The target is the putative pre-16S rRNA nuclease from Ralstonia pickettii: MPEPARPATASVPVEGTLLAFDYGEKRIGVALGNTVSRSARALETIPNRSVDFRFAQISRLVGEWQPVGFVVGMPVHPDGEEQPMIKLAKRFGNQLLGRYGLPVTWVDERYSSIAAQDAGASDDVLDAEAARIILQQFFDEHA

The starting antibody Fv, with its heavy (H:) and light (L:) chains each numbered sequentially: VH: EVQLVESGGGLVQPGGSLRLSCAASGYTISIYAIHWVRQAPGKGLEWVGYNFLYEDDTNYNEKFKGRFTISSDKSKNTAYLQMNSLRAEDTAVYYCSRDDDYDYLEYWGQGTLVTVSS VL: DIQMTQSPSSLSASVGDRVTITCRASQAIVLTVAWYQQKPGKAPKLLIYSTSYLQTGVPSRFSGSGSGTDFTLTISSLQPEDFATYYCQEYVFIPITFGQGTKVEIK

A model of the two together, with the target as the first chain:
């Protein structure tokens, strides 16, 4: 209840570009997609250094791609035994809203059939690909 | 309901020290960043720093680094601003403000006045 | 650090007037500018975040706009309760910085 009805109520069906994120303590995977084609692609991985550094990179991407919204993966466990990463992912999504004013949708990675296919690639590739999977899951669920 | 109440202001001589408190109620202080902002009489707002206790993350405006220390005590649900080596130009109303993860300052306390004068 | 230069420092206006306050940043800002209202003896109150988004409960006569280094707060039809001091604020990098304020007074 303390969370006001910000644009995050917003499963607003907006046409345009989405940026999606797999937020981790060391790295942030980024994917790009378009609501018309409903197709996601891996874009890049951002080193998660300082608040200033991570948001300088995200501001660059926002300026470049002019997204209409964001998608953030929620690394929840079904048992709810989460911990720091759940709070940190929620904080990250809220920072995106507060900084850019765009709606944020969280996608539960734990229940996605795609989440179990992570194996064998380098961490940078995995993070950007995980963001792509998160965004594609968002598109598939909103078809 | 979320509330922030500052206390500990008063008259202090130059070179003195003072600790301000920001008592939080309606939530657990560790889960959001608490910022300190000051306003000298007739002047604008100046950011002092913040503490985000959840990640043990504290940052300062470099102007105050070394003289001011920001901390929080979970057991008392209270944030603190310790001010040392006070000068006349530190005379101001000091506010604490909660940042609800949005990086802008949404909830503010009422402020507490610090007067540094001989 | 980013400097925020606000203008005018004060203005006089009548109820019903359109008021525009500007803020210039020392370097380009994508969107992270907020506007606050402060009445005498009170804490600041958030009006606008991310350049143009109204905080919950803020009347629609307030609007924000801008890009690059130039940002504005507009009050489309000034009301008696709008006589206050207004501050812009950037939250791009630490330290976050405020403009020096614009006092809006009744004519």
């Amino acid at each position: 209840m303390p969370e006001p009805a910000r644009p995050a109520t917003a499963s607003v069906p907006v046409e345009g570009t989405l940026l999606a994120f797999d937020y981790g303590e060391k790295r942030i995977g980024v994917a790009l997609g378009n609501t018309v084609s409903r197709s996601a692609r891996a874009l890049e991985t951002i080193p998660n250094r300082s608040v200033d550094f991570r948001f300088a990179q995200i501001s660059r991407l926002v300026g470049e791609w002019q997204p209409v919204g964001f998608v953030v993966g929620m690394p929840v466990h079904p048992d709810g035994e989460e911990q720091p990463m759940i709070k940190l992912a929620k904080r990250f999504g809220n920072q995106l809203l507060g900084r850019y004013g765009l709606p944020v949708t969280w996608v539960d990675e734990r229940y996605s059939s795609i989440a179990a296919q992570d194996a064998g690639a380098s961490d940078d590739v995995l993070d950007a690909e995980a963001a792509r999977i998160i965004l594609q899951q968002f598109f598939d669920e909103h078809a | 309901e979320v509330q922030l109440v500052e206390s500990g202001g008063g008259l202090v001589q130059p070179g003195g020290s003072l600790r301000l408190s920001c008592a939080a109620s309606g939530y657990t202080i560790s889960i959001y960043a608490i910022h300190w902002v000051r306003q000298a009489p007739g002047k604008g707002l100046e950011w002092v720093g913040y503490n985000f206790l959840y990640e043990d993350d504290t940052n300062y405006n470099e102007k105050f680094k070394g003289r001011f220390t920001i901390s929080s005590d979970k057991s008392k649900n209270t944030a603190y601003l310790q001010m040392n080596s006070l000068r006349a130009e530190d005379t101001a109303v000091y506010y604490c403000s909660r940042d609800d993860d949005y990086d802008y300052l949404e909830y503010w306390g009422q402020g507490t006045l610090v007067t540094v004068s001989s | 650090d980013i400097q925020m230069t606000q203008s005018p420092s004060s203005l006089s206006a009548s109820v019903g007037d359109r008021v525009t306050i500007t803020c210039r940043a020392s370097q380009a800002i994508v969107l992270t500018v907020a506007w606050y209202q402060q009445k005498p003896g009170k804490a600041p109150k958030l009006l606008i975040y991310s350049t143009s988004y109204l905080q919950t409960g803020v009347p629609s006569r307030f609007s924000g706009s801008g890009s690059g280094t130039d940002f504005t707060l507009t009050i489309s039809s000034l009301q008696p309760e709008d006589f206050a001091t207004y501050y812009c604020q950037e939250y791009v990098f630490i330290p976050i910085t405020f403009g020096q304020g614009t006092k809006v007074e009744i004519k």

Every structure and effect described here was computed, and none was confirmed by experiment.

The first design combined L:Tyr49→Ile with L:Ile94→Asn. The framework tyrosine grazed target Leu97 and Gly98, while L:Ile94 in CDR-L3 hydrogen-bonded through its backbone to target Asp52. Predicted binding was sharply reduced. No reliable binding mode emerged, so neither edit could be singled out, and the starting Fv remained the template.

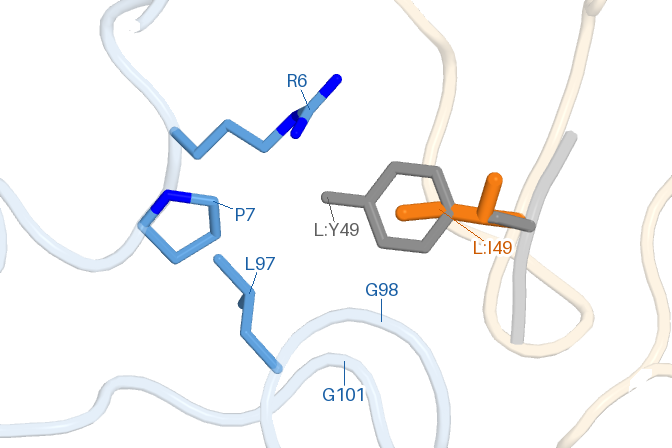
L:Tyr49→Ile overlaid on the template's pose near target Leu97 and Gly98, with the old side chain gray, the new one orange and target residues blue. Here and below, any dashes link polar atoms that lie close in one sampled model; the text follows the consensus of the predictions, so the two can differ.

H:Tyr54→Arg changed a CDR-H2 ring that lay against target Lys87 and Leu88. The edit was predicted to destabilize the complex severely, leaving its arrangement uncertain. Arginine may have been a poor fit because it brought positive charge toward Lys87 while removing an aromatic surface from Leu88.

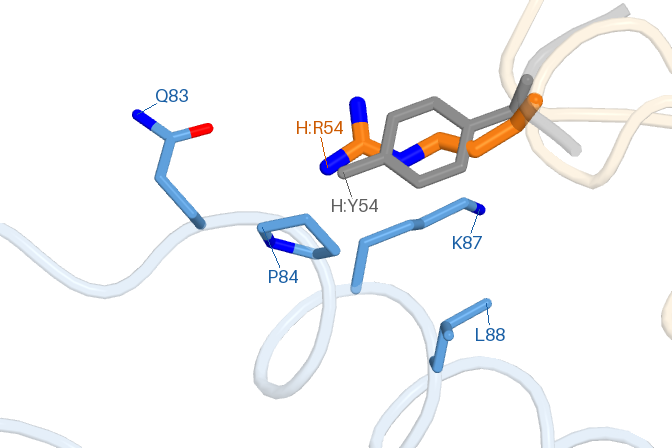
H:Tyr54→Arg overlaid on the template's pose beside target Lys87 and Leu88.

The same contact with Lys87 and Leu88 was tested with H:Tyr54→Trp. Predicted binding was essentially unchanged, and the template kept its tyrosine. Tryptophan covered both target residues, suggesting that an aromatic face suited this spot but extra size added little.

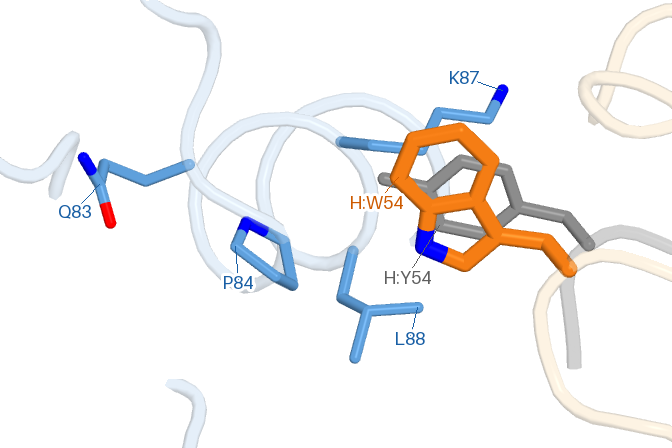
H:Tyr54→Trp with target Pro84, Lys87 and Leu88.

Nearby in CDR-H2, H:Phe52→Asp replaced a ring resting on target Arg91. This left predicted binding about where it was, and the edit was not kept. The aspartate formed a salt bridge with Arg91, as did H:Glu55. The H:Ile31 backbone also hydrogen-bonded to that arginine, and L:Val30 reached target Val62. The gains may simply have offset the lost ring contact and the cost of stripping water from charged groups.

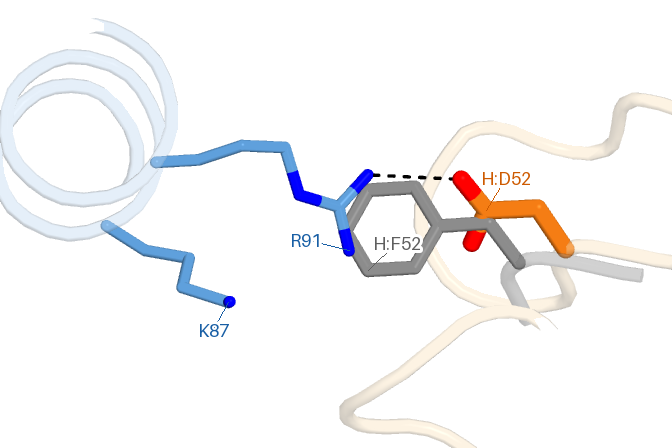
H:Phe52→Asp with target Lys87 and Arg91.

Next came H:Asp101→Tyr with L:Tyr91→Val. The CDR-H3 aspartate formed salt bridges with target Lys87 and Arg91, a hydrogen bond with Asn94 and a backbone hydrogen bond with Gln95. The CDR-L3 tyrosine lay over target Gly98 and Arg99 and hydrogen-bonded to the Gly98 backbone. Predicted binding was greatly reduced, with no dependable pose. Either loss could have mattered, since tyrosine lacks aspartate's charge and valine has neither a ring nor a hydroxyl.

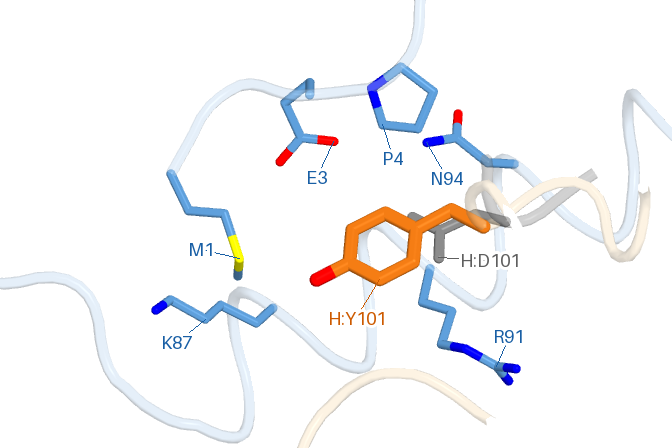
H:Asp101→Tyr with target Lys87, Arg91 and Asn94.

H:Asp101→Tyr was also paired with L:Gln55→Asp, which altered a CDR-L2 hydrogen bond to target Arg6. This pair was predicted to destabilize the complex heavily, and the Fv could not be placed with confidence. Losing the salt bridges to Lys87 and Arg91 was a plausible cause shared with the previous design, although the tyrosine was never tested alone.

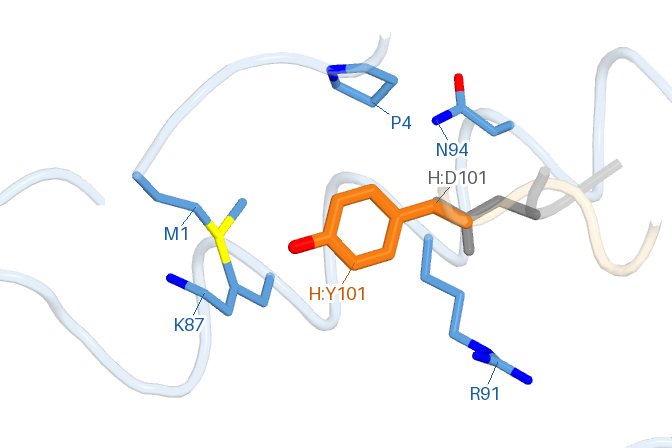
H:Asp101→Tyr in the design with L:Gln55→Asp, beside target Lys87, Arg91 and Asn94.

Another design joined L:Thr32→Asp and L:Ser50→Tyr. The CDR-L1 threonine touched target Arg99, and the CDR-L2 serine sat against Tyr100 and hydrogen-bonded to the backbone of Arg99, Tyr100 and Gly101. The result was a steep reduction in predicted binding and an unresolved pose. An acid near Arg99 looks complementary, but tyrosine may have been too bulky for a site so close to the target backbone. The two effects could not be separated.

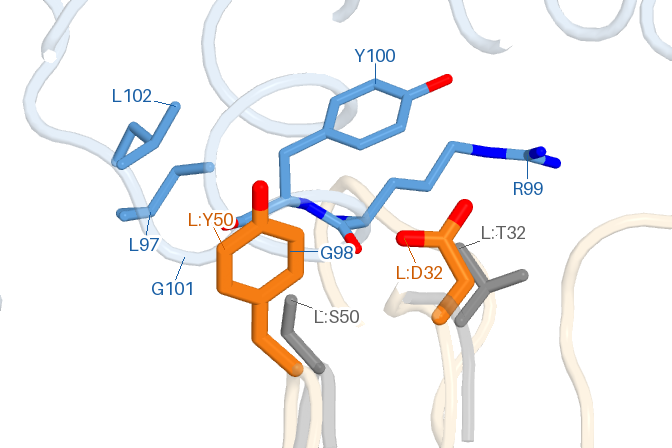
L:Thr32→Asp and L:Ser50→Tyr overlaid on the template's pose near target Arg99, Tyr100 and Gly101.

H:Tyr102→His and L:Val30→Phe were made together. The CDR-H3 tyrosine contacted target Arg6, Asn94, Leu97 and Gly98, and the CDR-L1 valine touched target Ser59. Predicted binding was improved, and this design became the template. Histidine retained only Asn94 and Gly98, while phenylalanine reached Val62 and Tyr100, the latter no longer covered by L:Leu31. A larger nonpolar ring plausibly suited that hydrophobic patch, but the gain could be credited only to the pair.

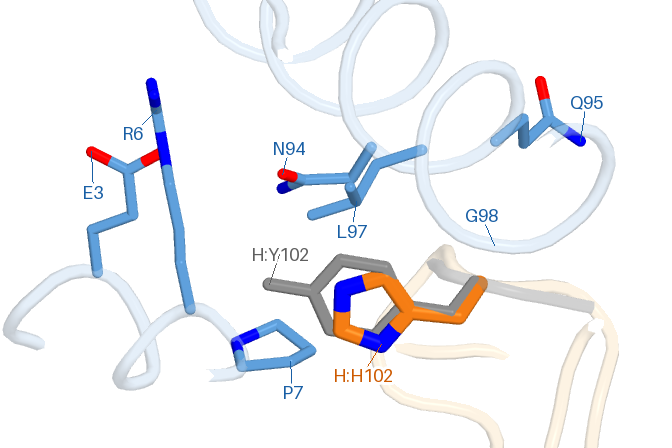
H:Tyr102→His with target Arg6, Asn94, Leu97 and Gly98.

On this template, L:Tyr49→Leu accompanied L:Tyr91→Thr. L:Tyr49 only brushed target Gly98, whereas L:Tyr91 hydrogen-bonded to its backbone and leaned on Arg99. The edits were predicted to destabilize the complex greatly, and no trustworthy pose was found. Both swapped a ring for a smaller side chain, possibly leaving the surface around Gly98 poorly supported.

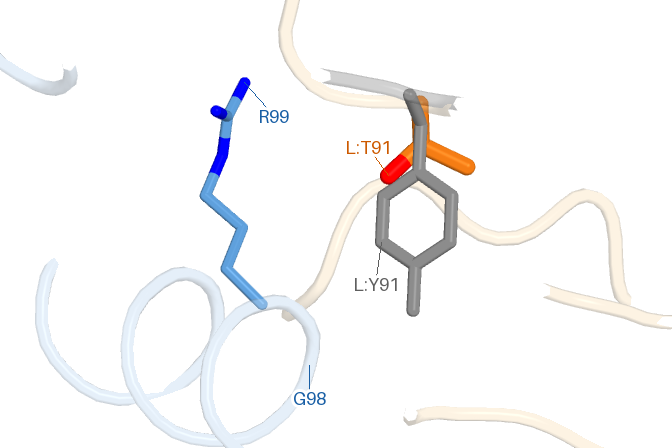
L:Tyr91→Thr overlaid on the template's pose beside target Gly98 and Arg99.

H:Ile31→Phe in CDR-H1 was combined with L:Val92→Lys in CDR-L3. Both original residues made backbone hydrogen bonds, to target Lys87 and Arg99 respectively. Predicted binding was much reduced. Those bonds survived, but the pose moved: H:Phe52 gained target Leu88, while H:His102 and H:Tyr104 left Gly98 and L:Phe30 left Val62. Added bulk at H:31 or positive charge near Arg99 could have driven the shift.

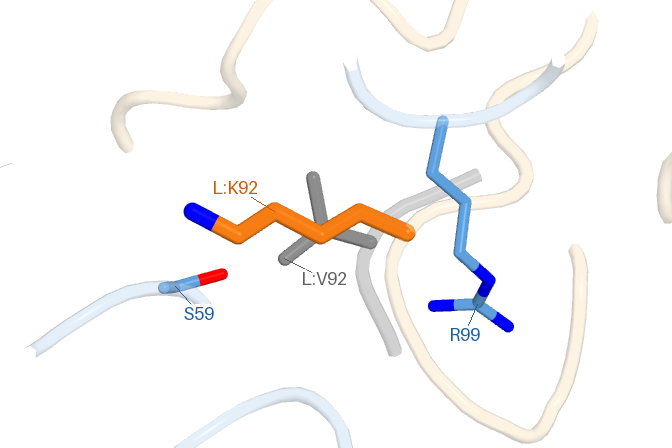
L:Val92→Lys with target Ser59 and Arg99.

H:Asp101→Glu lengthened the acid that bridged target Lys87 and Arg91 and touched Asn94. Predicted binding was drastically reduced, and the pose became unreliable. Because the charge was preserved, this single edit suggested that the site also needed aspartate's short reach to position its carboxylate.

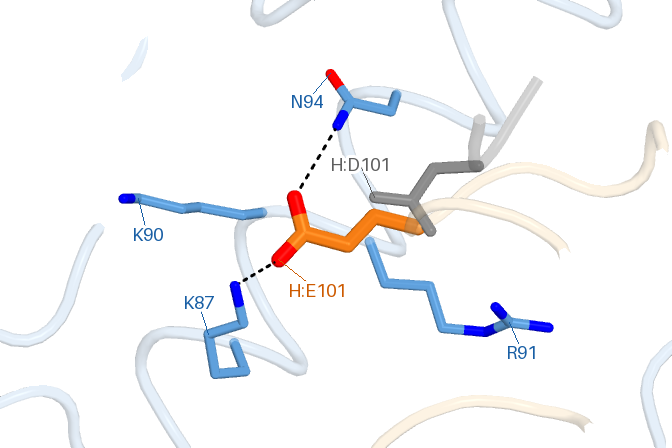
H:Asp101→Glu with target Lys87, Arg91 and Asn94.

H:Ile31→Leu revisited the residue whose backbone bonded to target Lys87. There was no appreciable change in predicted binding, and isoleucine stayed. Leucine kept the hydrogen bond, as might be expected when a similarly sized side chain is swapped onto a main-chain contact.

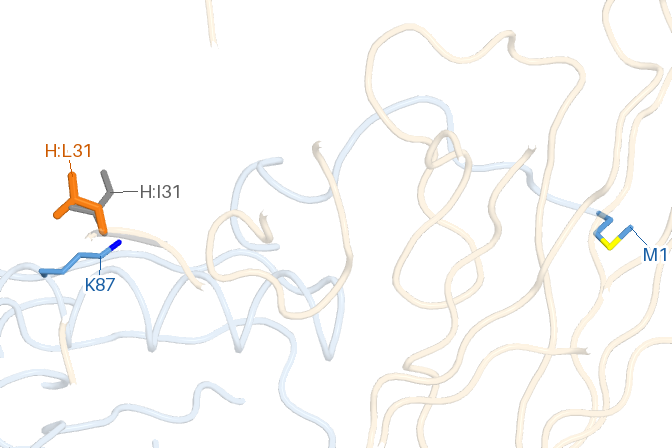
H:Ile31→Leu with target Met1 and Lys87.

The next pair was H:Tyr32→Met and L:Val92→Trp. The CDR-H1 tyrosine made only slight contact with target Lys87, and the valine's backbone bonded to Arg99. Together they were predicted to destabilize the complex considerably. Methionine found no consistent partner, while tryptophan kept the backbone bond and reached target Ser59 and Tyr100. Elsewhere, gains included a salt bridge from H:Asp99 to target Arg91, but L:Ser50 lost its bond to Gly101 and L:Phe93 left Asp52. The bulky tryptophan may have displaced the light-chain loops, or the tyrosine may have supported CDR-H1.

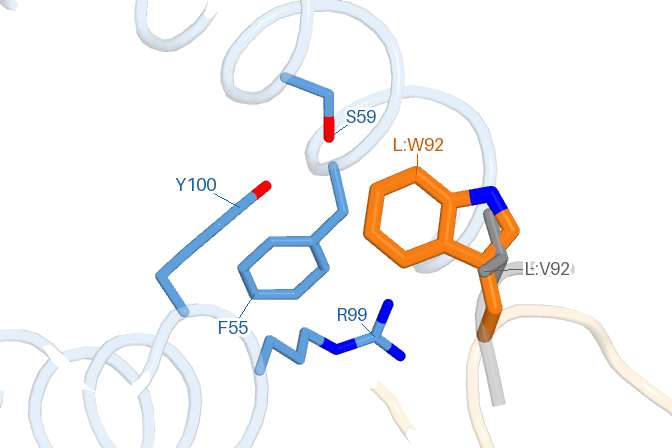
L:Val92→Trp with target Ser59, Arg99 and Tyr100.

L:Tyr49→His changed only the framework ring that skimmed target Gly98. Predicted binding was strongly reduced. Histidine made no lasting target contact, and the pose shifted. H:Asp99 gained a salt bridge to target Arg91, but L:Phe30 lost Val62 and L:Ser50 lost its bond to Gly101. The tyrosine's faint direct contact could not explain so large an effect. It may instead have braced the neighboring loops, which would also fit the isoleucine and leucine designs.

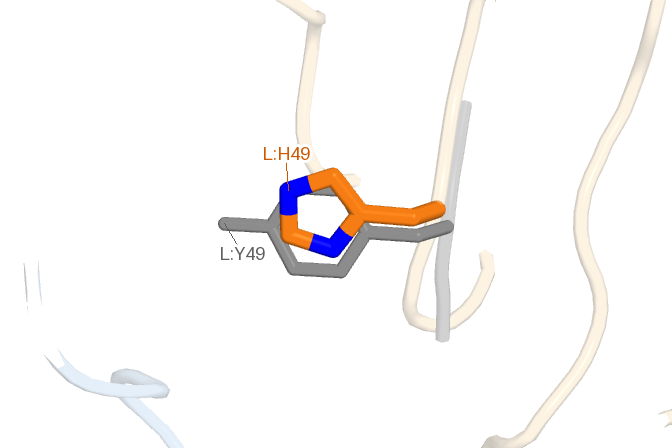
L:Tyr49→His with the template overlaid on the new pose, where no target residue is close enough to be drawn.

L:Leu31→Arg replaced a CDR-L1 residue lying at the edge of contact with target Arg99. The edit was predicted to stabilize the complex and was carried forward. Arginine settled against target Tyr100, and L:Tyr53 gained contact with target Pro7. A long side chain ending in a flat, positive group can lie favorably along an aromatic ring, which may explain the gain despite the nearby Arg99.

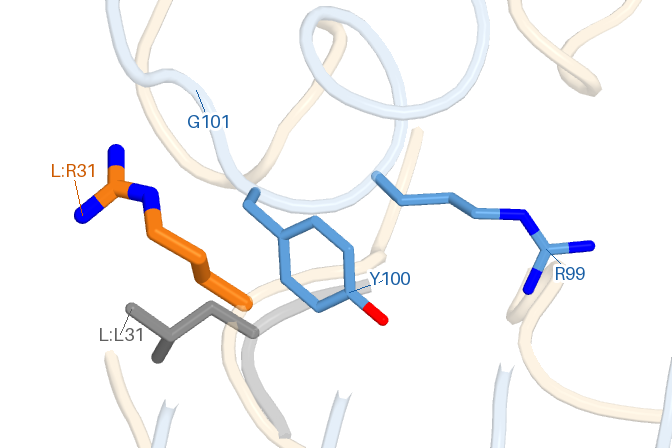
L:Leu31→Arg with target Arg99, Tyr100 and Gly101.

The best design overall carried H:Tyr102→His, L:Val30→Phe and L:Leu31→Arg, with a confidently modelled interface and improved predicted binding over the start: VH: EVQLVESGGGLVQPGGSLRLSCAASGYTISIYAIHWVRQAPGKGLEWVGYNFLYEDDTNYNEKFKGRFTISSDKSKNTAYLQMNSLRAEDTAVYYCSRDDDHDYLEYWGQGTLVTVSS VL: DIQMTQSPSSLSASVGDRVTITCRASQAIFRTVAWYQQKPGKAPKLLIYSTSYLQTGVPSRFSGSGSGTDFTLTISSLQPEDFATYYCQEYVFIPITFGQGTKVEIK

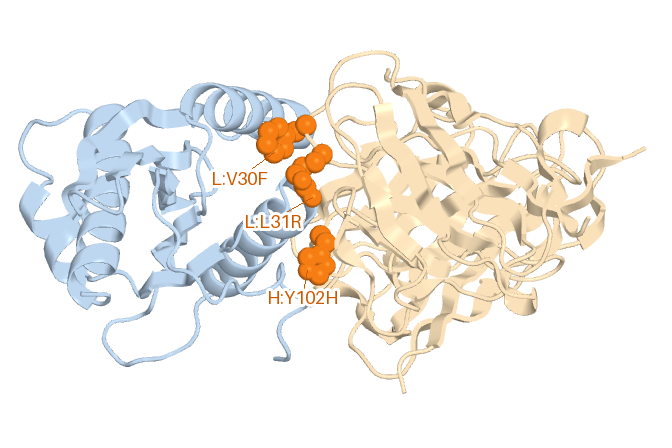
The whole final complex, with the target pale blue, the binder pale orange and side chains that differ from the start as orange spheres.

For this target, the predictions favored acids of the right reach against its basic helix, above all H:Asp101 between Lys87 and Arg91. H:Asp103 also paired with target Arg99 but was never varied. An aromatic residue at H:54 suited Lys87 and Leu88, while H:52 accepted either a ring or an acid beside Arg91. Around target Gly98 to Gly101, the preferred designs kept L:Tyr49, L:Tyr91 and a small hydrogen-bonding L:Ser50, though only L:49 was tested alone. They also covered target Val62 and Tyr100 with L:Phe30, introduced together with H:His102, and added L:Arg31 along Tyr100.

The predictions argued against lengthening H:Asp101, putting arginine at H:54 or replacing L:Tyr49, despite its slight contact. Less certainly, because the edits came in pairs, they disfavored removing the charge at H:101, shrinking L:91 and adding bulk at L:50 or L:92. New salt bridges were not enough to improve predicted binding, particularly when the light chain lost contacts elsewhere.